# Shaping a minibinder against a UBP-type domain

The starting design is a helical minibinder of 91 residues, set against a UBP-type domain-containing protein, of which the sequence here may be one domain.

Target: MAFKVKECEHLNNVTEVGVIEKAECSDCVEMGSNWVHLRKCVDCGYIGCCDSSVNKHATKHFQSKGHPVIVSAEEGENWAWCYNDEIFKRL

Starting design: GVARILIRIINAKSRNEMKRLIRKLLKEYSEKDDEEIRNVLIREFKHKSNAKRIAKTIVELLRALKKEKDEDDKEEIIEQIALLIQALKAL

Folding the sequences together gives this model.
């Protein structure tokens, strides 16, 4: 089967990380838990912990809300991920 | 073997180093290695939500890379493999 580059409409307008208002996973804080790294939902601004974290709140947010795109909320990390299309975009 | 090179790819410190190691992997890679490569990726990223699906895609890209003759197309496939490994590490 021939190789083709996969396209993603969800990432078209995502060109920068933007402003990170508060660098914490609020759901981890509420339950007294910790995180490794933070991700931000592009659709609504939710900040949740990454898949290396015990709670994986960013992925749970995608699973519950269906918001397809996150960016890193970590300083110096400039990338986006689309959960729906499974495409990683460097910004 | 392919497993050792793949571990070096996963642990690469830069995108250019990762791409050079993917080219090194290609020289030893054959379709007989597909199961081993998939298993290493799933093991190394067992906590990541999409590890199985992304590992399957990486193996498919390696098959395409092995068959490809056009140098520009080979470079694009190498970039896509690198992007997916970066996604596994980042998520």
């Amino acid at each position: 089967m021939a190789f083709k580059v996969k396209e993603c409409e969800h990432l078209n307008n995502v060109t920068e990380v933007g402003v990170i208002e508060k660098a914490e996973c609020s759901d981890c804080v509420e339950m007294g838990s910790n995180w490794v790294h933070l991700r931000k939902c592009v659709d609504c601004g939710y900040i949740g912990c990454c898949d290396s974290s015990v709670n994986k709140h960013a992925t749970k947010h995608f699973q519950s809300k269906g918001h397809p795109v996150i960016v890193s909320a970590e300083e110096g990390e400039n990338w986006a991920w689309c959960y729906n299309d499974e495409i990683f975009k460097r910004l | 073997g392919v497993a050792r090179i793949l571990i070096r790819i996963i642990n690469a410190k830069s995108r250019n180093e990762m791409k050079r190691l993917i080219r090194k992997l290609l020289k030893e890679y054959s379709e007989k290695d597909d199961e081993e490569i998939r298993n290493v990726l799933i093991r190394e990223f067992k906590h990541k939500s999409n590890a199985k699906r992304i590992a399957k895609t990486i193996v498919e890209l390696l098959r395409a890379l092995k068959k490809e003759k056009d140098e520009d197309d080979k470079e694009e496939i190498i970039e896509q493999i690198a992007l997916l490994i970066q996604a596994l590490k980042a998520l």

All structures and binding effects described here are computed predictions, not experimental findings.

The binder's fifth helix runs from target F3 and V5 to an aromatic patch of target W79, W81 and F88, beside target R90. The loop before helix 4 forms hydrogen bonds with target D51, S52 and E86. Each mutant is made from the working design, the best so far, and mutations always name binder positions.

## The polar loop and its helical neighbours

What does R15K/S49T/Q80W do? In helix 2, R15 lies against the similarly charged target R90; loop residue S49 hydrogen-bonds to target D51; and Q80 in helix 5 touches target F3. The mutant scores below the starting design. No reliable bound arrangement emerges, so contacts cannot show which mutation is responsible.

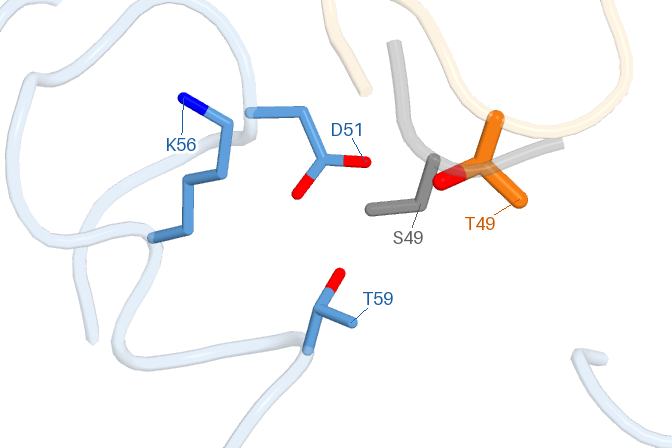
S49T near target D51, K56 and T59, with the old side chain gray, the new one orange and target residues blue. Dashes in these pictures mark polar contacts in a single prediction; only those that persist from model to model count as bonds in the text.

How does K48R/N50D/I77F fare? Loop residues K48 and N50 hydrogen-bond to target S52 and E86 respectively, while I77 in helix 5 rests on target F3. The combination is predicted to diminish binding sharply, and the binder's placement becomes uncertain. One plausible cause is repulsion between the new aspartate and target E86.

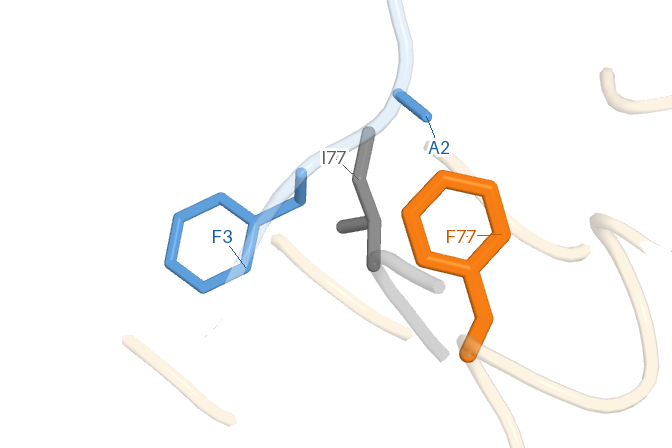
I77F beside target A2 and F3.

What happens with S49H/Q86M? S49 bonds to target D51 through both backbone and side chain, and Q86 in helix 5 touches target F88. This mutant outperforms the start in silico and becomes the working design. H49 keeps the backbone bond and reaches target T59 and Y83, while M86 lies against target F88 and R90. Broader packing at either site could explain the gain.

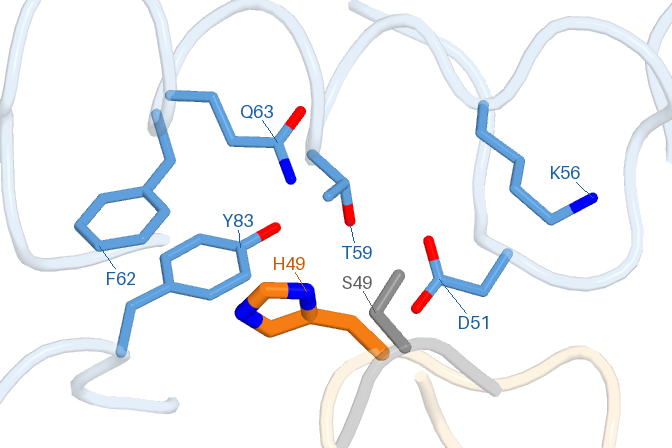
S49H among target D51, T59 and Y83.

## Helix 5 and the aromatic surfaces

Where does D73E/A87L land? In helix 5, D73 only grazes target A2 and F3, whereas A87 sits against target W81 and F88. It scores far below the working design, with no dependable pose. Leucine may be too large where alanine lets the helix approach the rings closely.

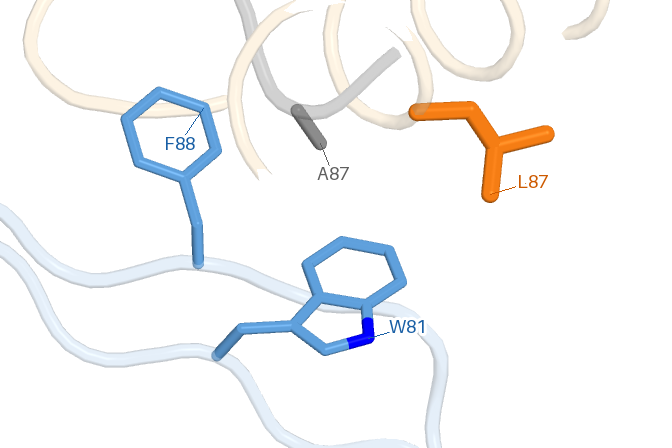
A87L with target W81 and F88.

What follows from E76Y/M86F/L91Y? E76 in helix 5 touches target F3 and V5, and M86 meets target F88 and R90. The terminal L91 rests on target W81 and shares a backbone hydrogen bond with target D51. The result is a much poorer predicted binder that cannot be placed reliably. The added rings may crowd the interface.

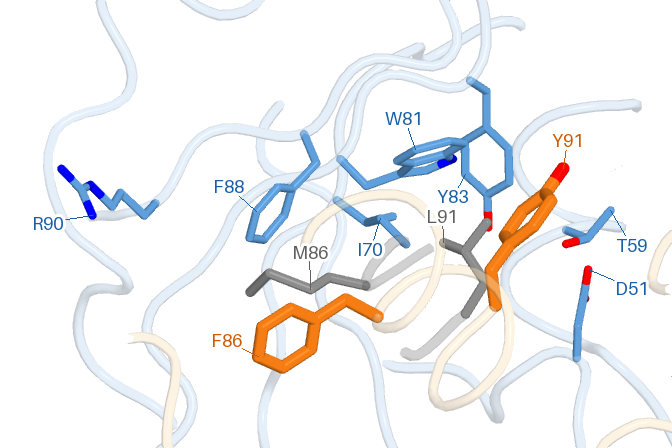
L91Y and M86F near target D51, W81, Y83, F88 and R90.

How does R15Y/Q80W compare? R15 lies along target R90, and Q80 against target F3. The mutant underperforms heavily in silico, and its pose is unresolved. Both mutants containing Q80W lose ground, which casts suspicion on the bulky tryptophan, although both also alter position 15.

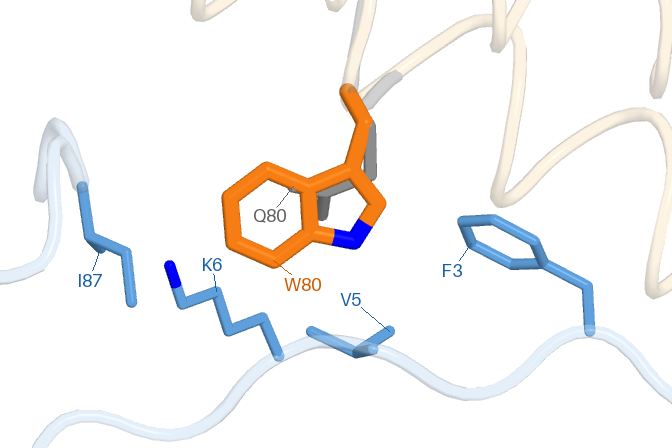
Q80W laid onto the earlier design's pose, near target F3, V5, K6 and I87.

What is the effect of I77F/L84R? I77 contacts target F3, and L84, further along helix 5, just brushes target E86. Predicted binding falls steeply. Arginine might seem a natural partner for that glutamate, but no trustworthy pose supports such a pairing, and either larger side chain could be at fault.

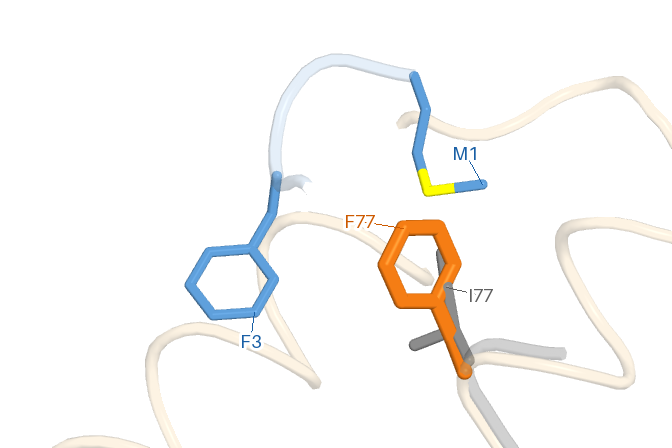
I77F next to target M1 and F3.

What comes of R15F/H49S/A90Y? R15 adjoins target R90, and H49 contacts target D51, T59 and Y83. At the end of helix 5, A90 touches target W79 and F88 while its backbone bonds to target R39. The set is predicted to boost binding and is carried forward alongside M86.

Y90 keeps alanine's contacts and adds target E77, F15 rests on target R90, and the restored S49 regains its side-chain bond to target D51. Extra aromatic surface and relief of charge repulsion probably outweigh the losses elsewhere: N50 no longer bonds to target E86, and Q80 leaves target F3.

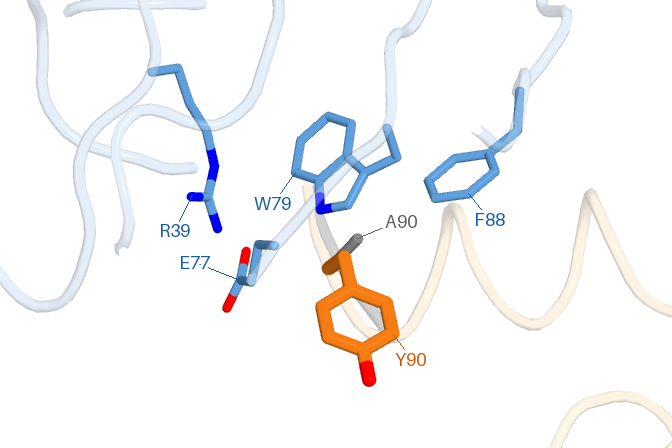
A90Y among target R39, E77, W79 and F88.

## The C-terminus and the face around target F88

How does E76D/L91Y perform? E76 now touches target V5, while L91 lies on target W79 and W81 and bonds to the backbone of target D51. The mutant scores far below the working design. D76 retains its contact. Y91 keeps the backbone bond and target W81, adds a hydrogen bond to target D51 and reaches target Y83, and N50 regains its bond to target E86. However, position 91 loses target W79 and Y90 loses target E77. The fit of the terminus may matter more than added hydrogen bonds, though the contacts do not clearly explain so large a drop.

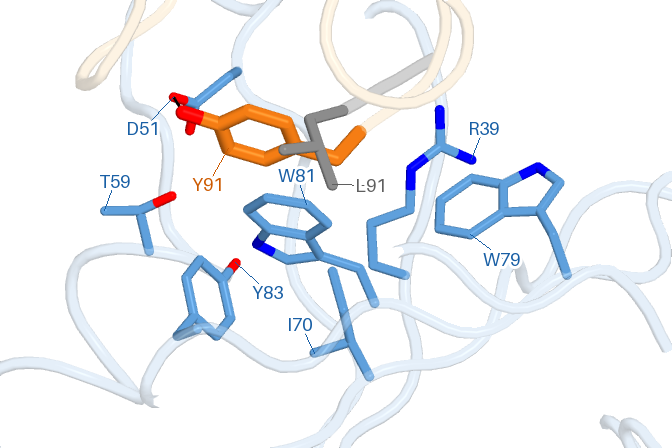
L91Y surrounded by target D51, W79, W81 and Y83.

What about K48S/L83W/L84V? K48 touches target D51 and bonds to target S52. In helix 5, L83 covers target F88 and R90, and L84 skims target W81 and E86. This is a far poorer predicted binder, without a settled pose. Shortening the lysine could remove loop contacts, and tryptophan could crowd the helix.

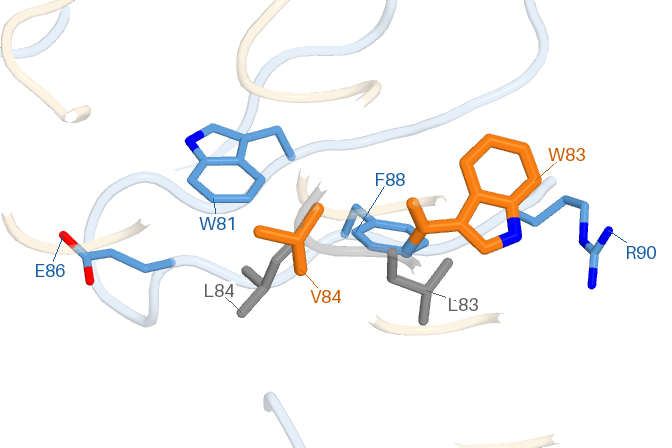
L83W and L84V with target W81, E86, F88 and R90.

What does H47Y/T57K/L83D change? The backbone of loop residue H47 bonds to target K56, T57 in helix 4 has no lasting contact, and L83 lies on target F88 and R90. The mutant underperforms in silico. Y47 keeps the backbone bond, and D83 still touches target F88 and joins E79 in forming salt bridges to target R90. K57 pairs with target E86 and bonds to the backbone of target D85, but approaches the positive target K6. Meanwhile M86 loses target R90 and Y90 loses target F88, suggesting that new charge pairs do not repay lost packing.

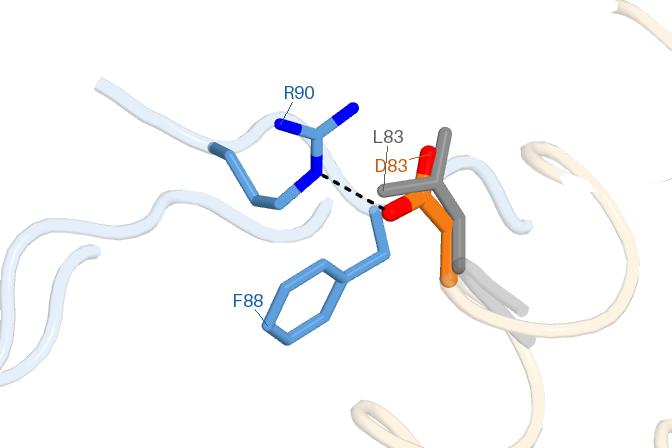
L83D beside target F88 and R90.

How does A64Q/L91P turn out? A64 in helix 4 lightly contacts target F3, and L91 meets target D51, W79 and W81. The pair is predicted to diminish binding greatly, leaving no clear docking arrangement. Proline restricts the backbone and lacks both an amide hydrogen and leucine's reach, so it may upset the terminal contacts.

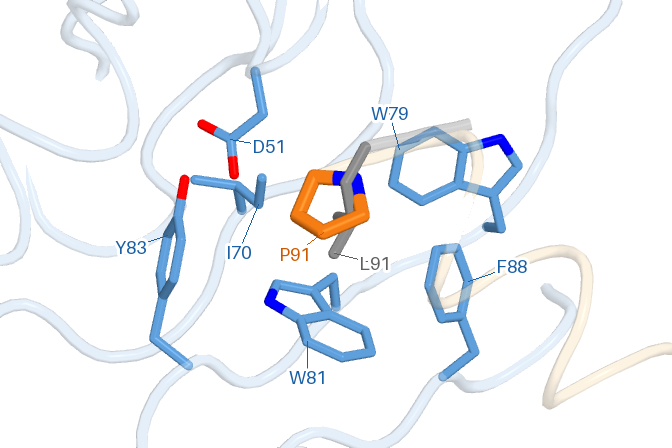
L91P near target D51, W79 and W81.

And H47E/E60D/L91R? H47 bonds through its backbone to target K56, E60 in helix 4 has no regular partner, and L91 rests on target W79 and W81. The mutant scores far below the working design and has no credible pose. A charged arginine may suit this hydrophobic spot less than leucine does, though its effect is not isolated.

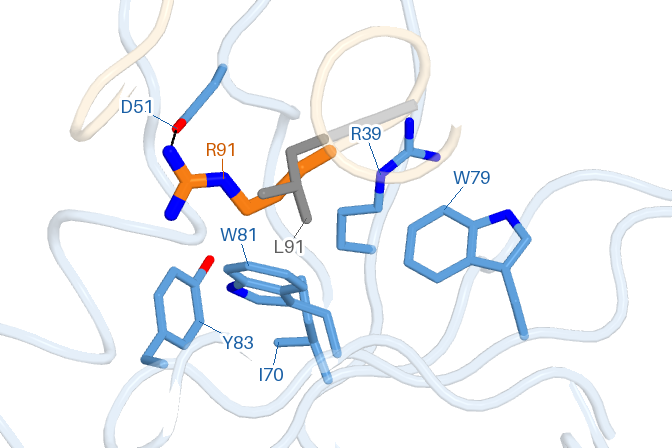
L91R with target R39, D51, W79 and W81.

What results from L84I/M86Y? L84 is at the fringe of target W81 and E86, while M86 lies across target F88 and R90. The mutant is a much poorer predicted binder, and its position is undetermined. As with M86F, a rigid ring may fit less well than flexible methionine; isoleucine's branching near the backbone could also contribute.

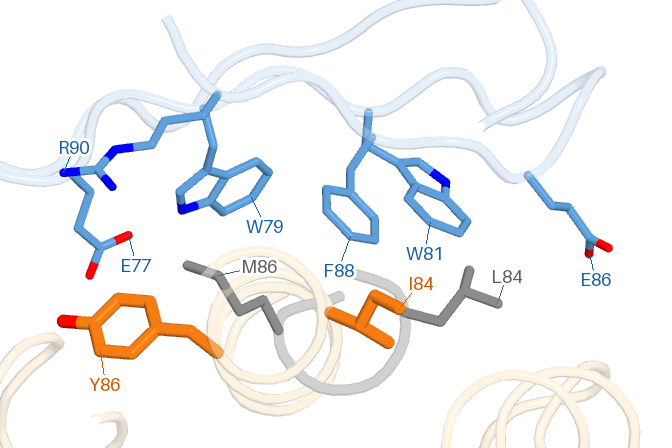
M86Y and L84I near target W81, E86, F88 and R90.

Where does F15Y/K48Q/A87V rank? F15 touches target R90, K48 engages target D51 and S52, and A87 nestles against target W81 and F88. It underperforms by a wide margin in silico, with no convincing complex. Even valine may be too bulky at position 87, but the other mutations cloud that reading.

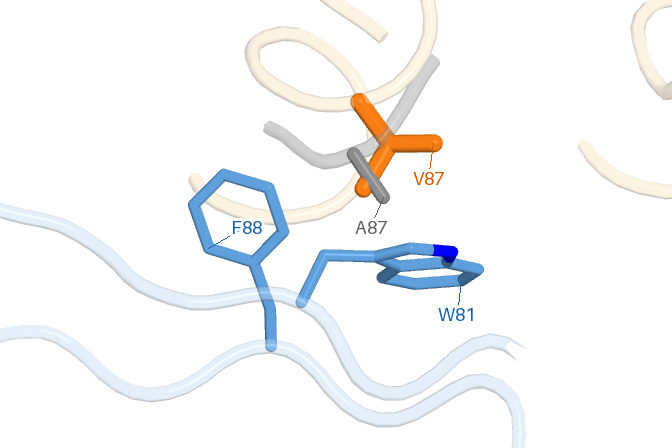
A87V against target W81 and F88.

## The regions around target D51, E86 and R90

What does K48Y/A87Y bring? It replaces the lysine at target D51 and S52 and the alanine at target W81 and F88. Predicted binding is greatly diminished, and the binder finds no reliable placement. This again fits a shortage of room at position 87, a need for lysine at 48, or both.

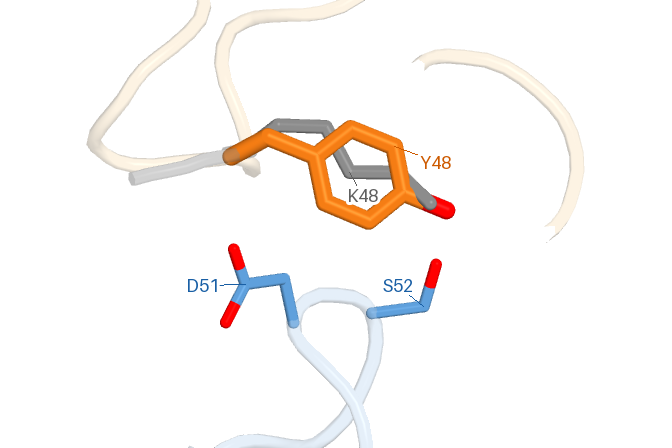
K48Y laid onto the earlier design's pose, beside target D51 and S52.

How does S49P/Y90I do? S49 hydrogen-bonds to target D51, and Y90 contacts target R39, E77, W79 and F88. The mutant scores far below the working design. P49 touches target D51, K56 and T59 but makes neither of serine's hydrogen bonds. I90 keeps all of tyrosine's partners except target E77, and M86 loses target R90. Losing the loop's backbone bond, which both serine and histidine provide, probably compounds the reduced packing.

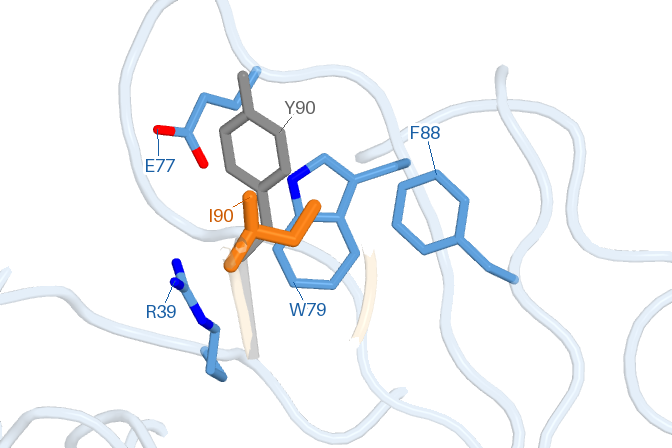
Y90I among target R39, E77, W79 and F88.

What happens under D34S/L83D? D34 in helix 3 makes no sustained contact with the target, while L83 covers target F88 and R90. The mutant is a poorer predicted binder. S34 likewise has no steady partner, which points toward position 83. D83 retains target F88 and forms a salt bridge with target R90, yet M86 again loses that arginine. Nonpolar packing seems more useful here than a charge pair, perhaps because aspartate is costly to strip of water.

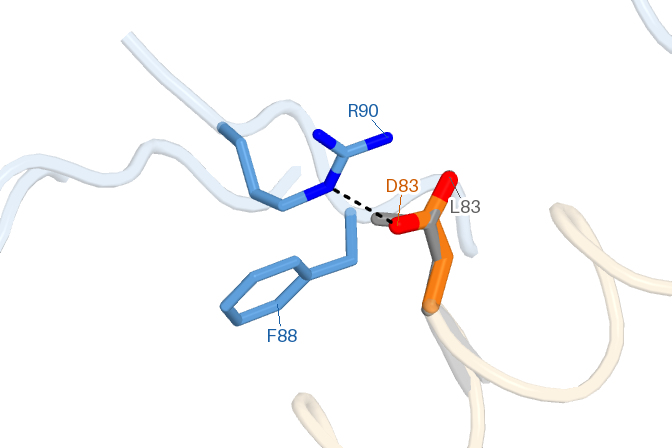
L83D with target F88 and R90.

What does N50Q/R53N do? Loop residue N50 now only skirts target D51, W81, Y83 and E86, and R53 in helix 4 forms a salt bridge with target E86. The pair is predicted to boost binding and is kept. Q50 hydrogen-bonds to and lies against target W81 and E86, and also bonds to the backbone of target Y83. N53 trades the salt bridge for a hydrogen bond and close contact with target E86. Glutamine's extra methylene probably brings its amide within reach of these partners, although neither mutation is tested alone.

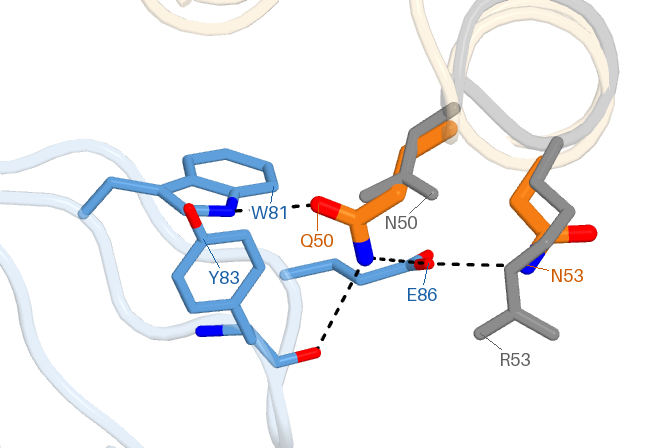
N50Q and R53N with target W81, Y83 and E86.

## The whole interface

The best design carries R15F/N50Q/R53N/Q86M/A90Y relative to the start. It far outperforms the starting design in silico, and its interface is confidently predicted.

Final design: GVARILIRIINAKSFNEMKRLIRKLLKEYSEKDDEEIRNVLIREFKHKSQAKNIAKTIVELLRALKKEKDEDDKEEIIEQIALLIMALKYL

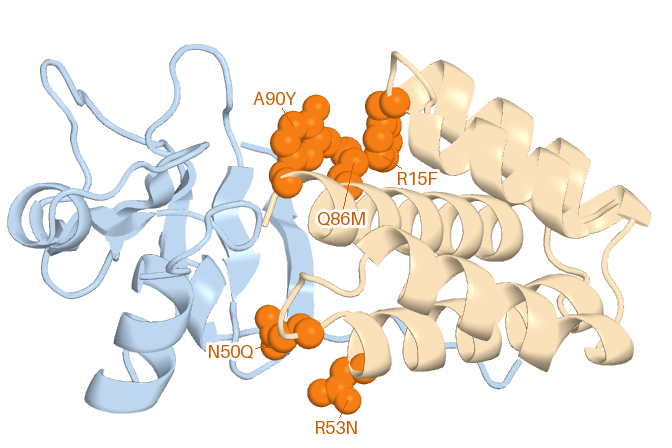
The final complex, with the target pale blue, the binder pale orange and side chains that differ from the start as orange spheres.

The predictions favor a largely hydrophobic face over target W79, W81 and F88: a small A87, leucines at 84 and 91, an aromatic Y90 and support from I54. Around target R90 they favor the nonpolar F15, L83 and M86. Binder L61, E76 and I77 cover target F3 at the other end.

In the loop, they favor well-placed hydrogen bonds: the H47 backbone to target K56, K48 to target S52, S49 to target D51, and Q50 to target W81, Y83 and E86, assisted by N53 on helix 4.

They disfavor larger residues at binder position 87, rings at 77, 80 and 86, aspartate or tryptophan at 83, proline at 49, and the tested replacements of K48, L84 and L91. These cautions are inferred from combined mutations. Overall, the predictions favor preserving close packing over adding a salt bridge or hydrogen bond at its expense.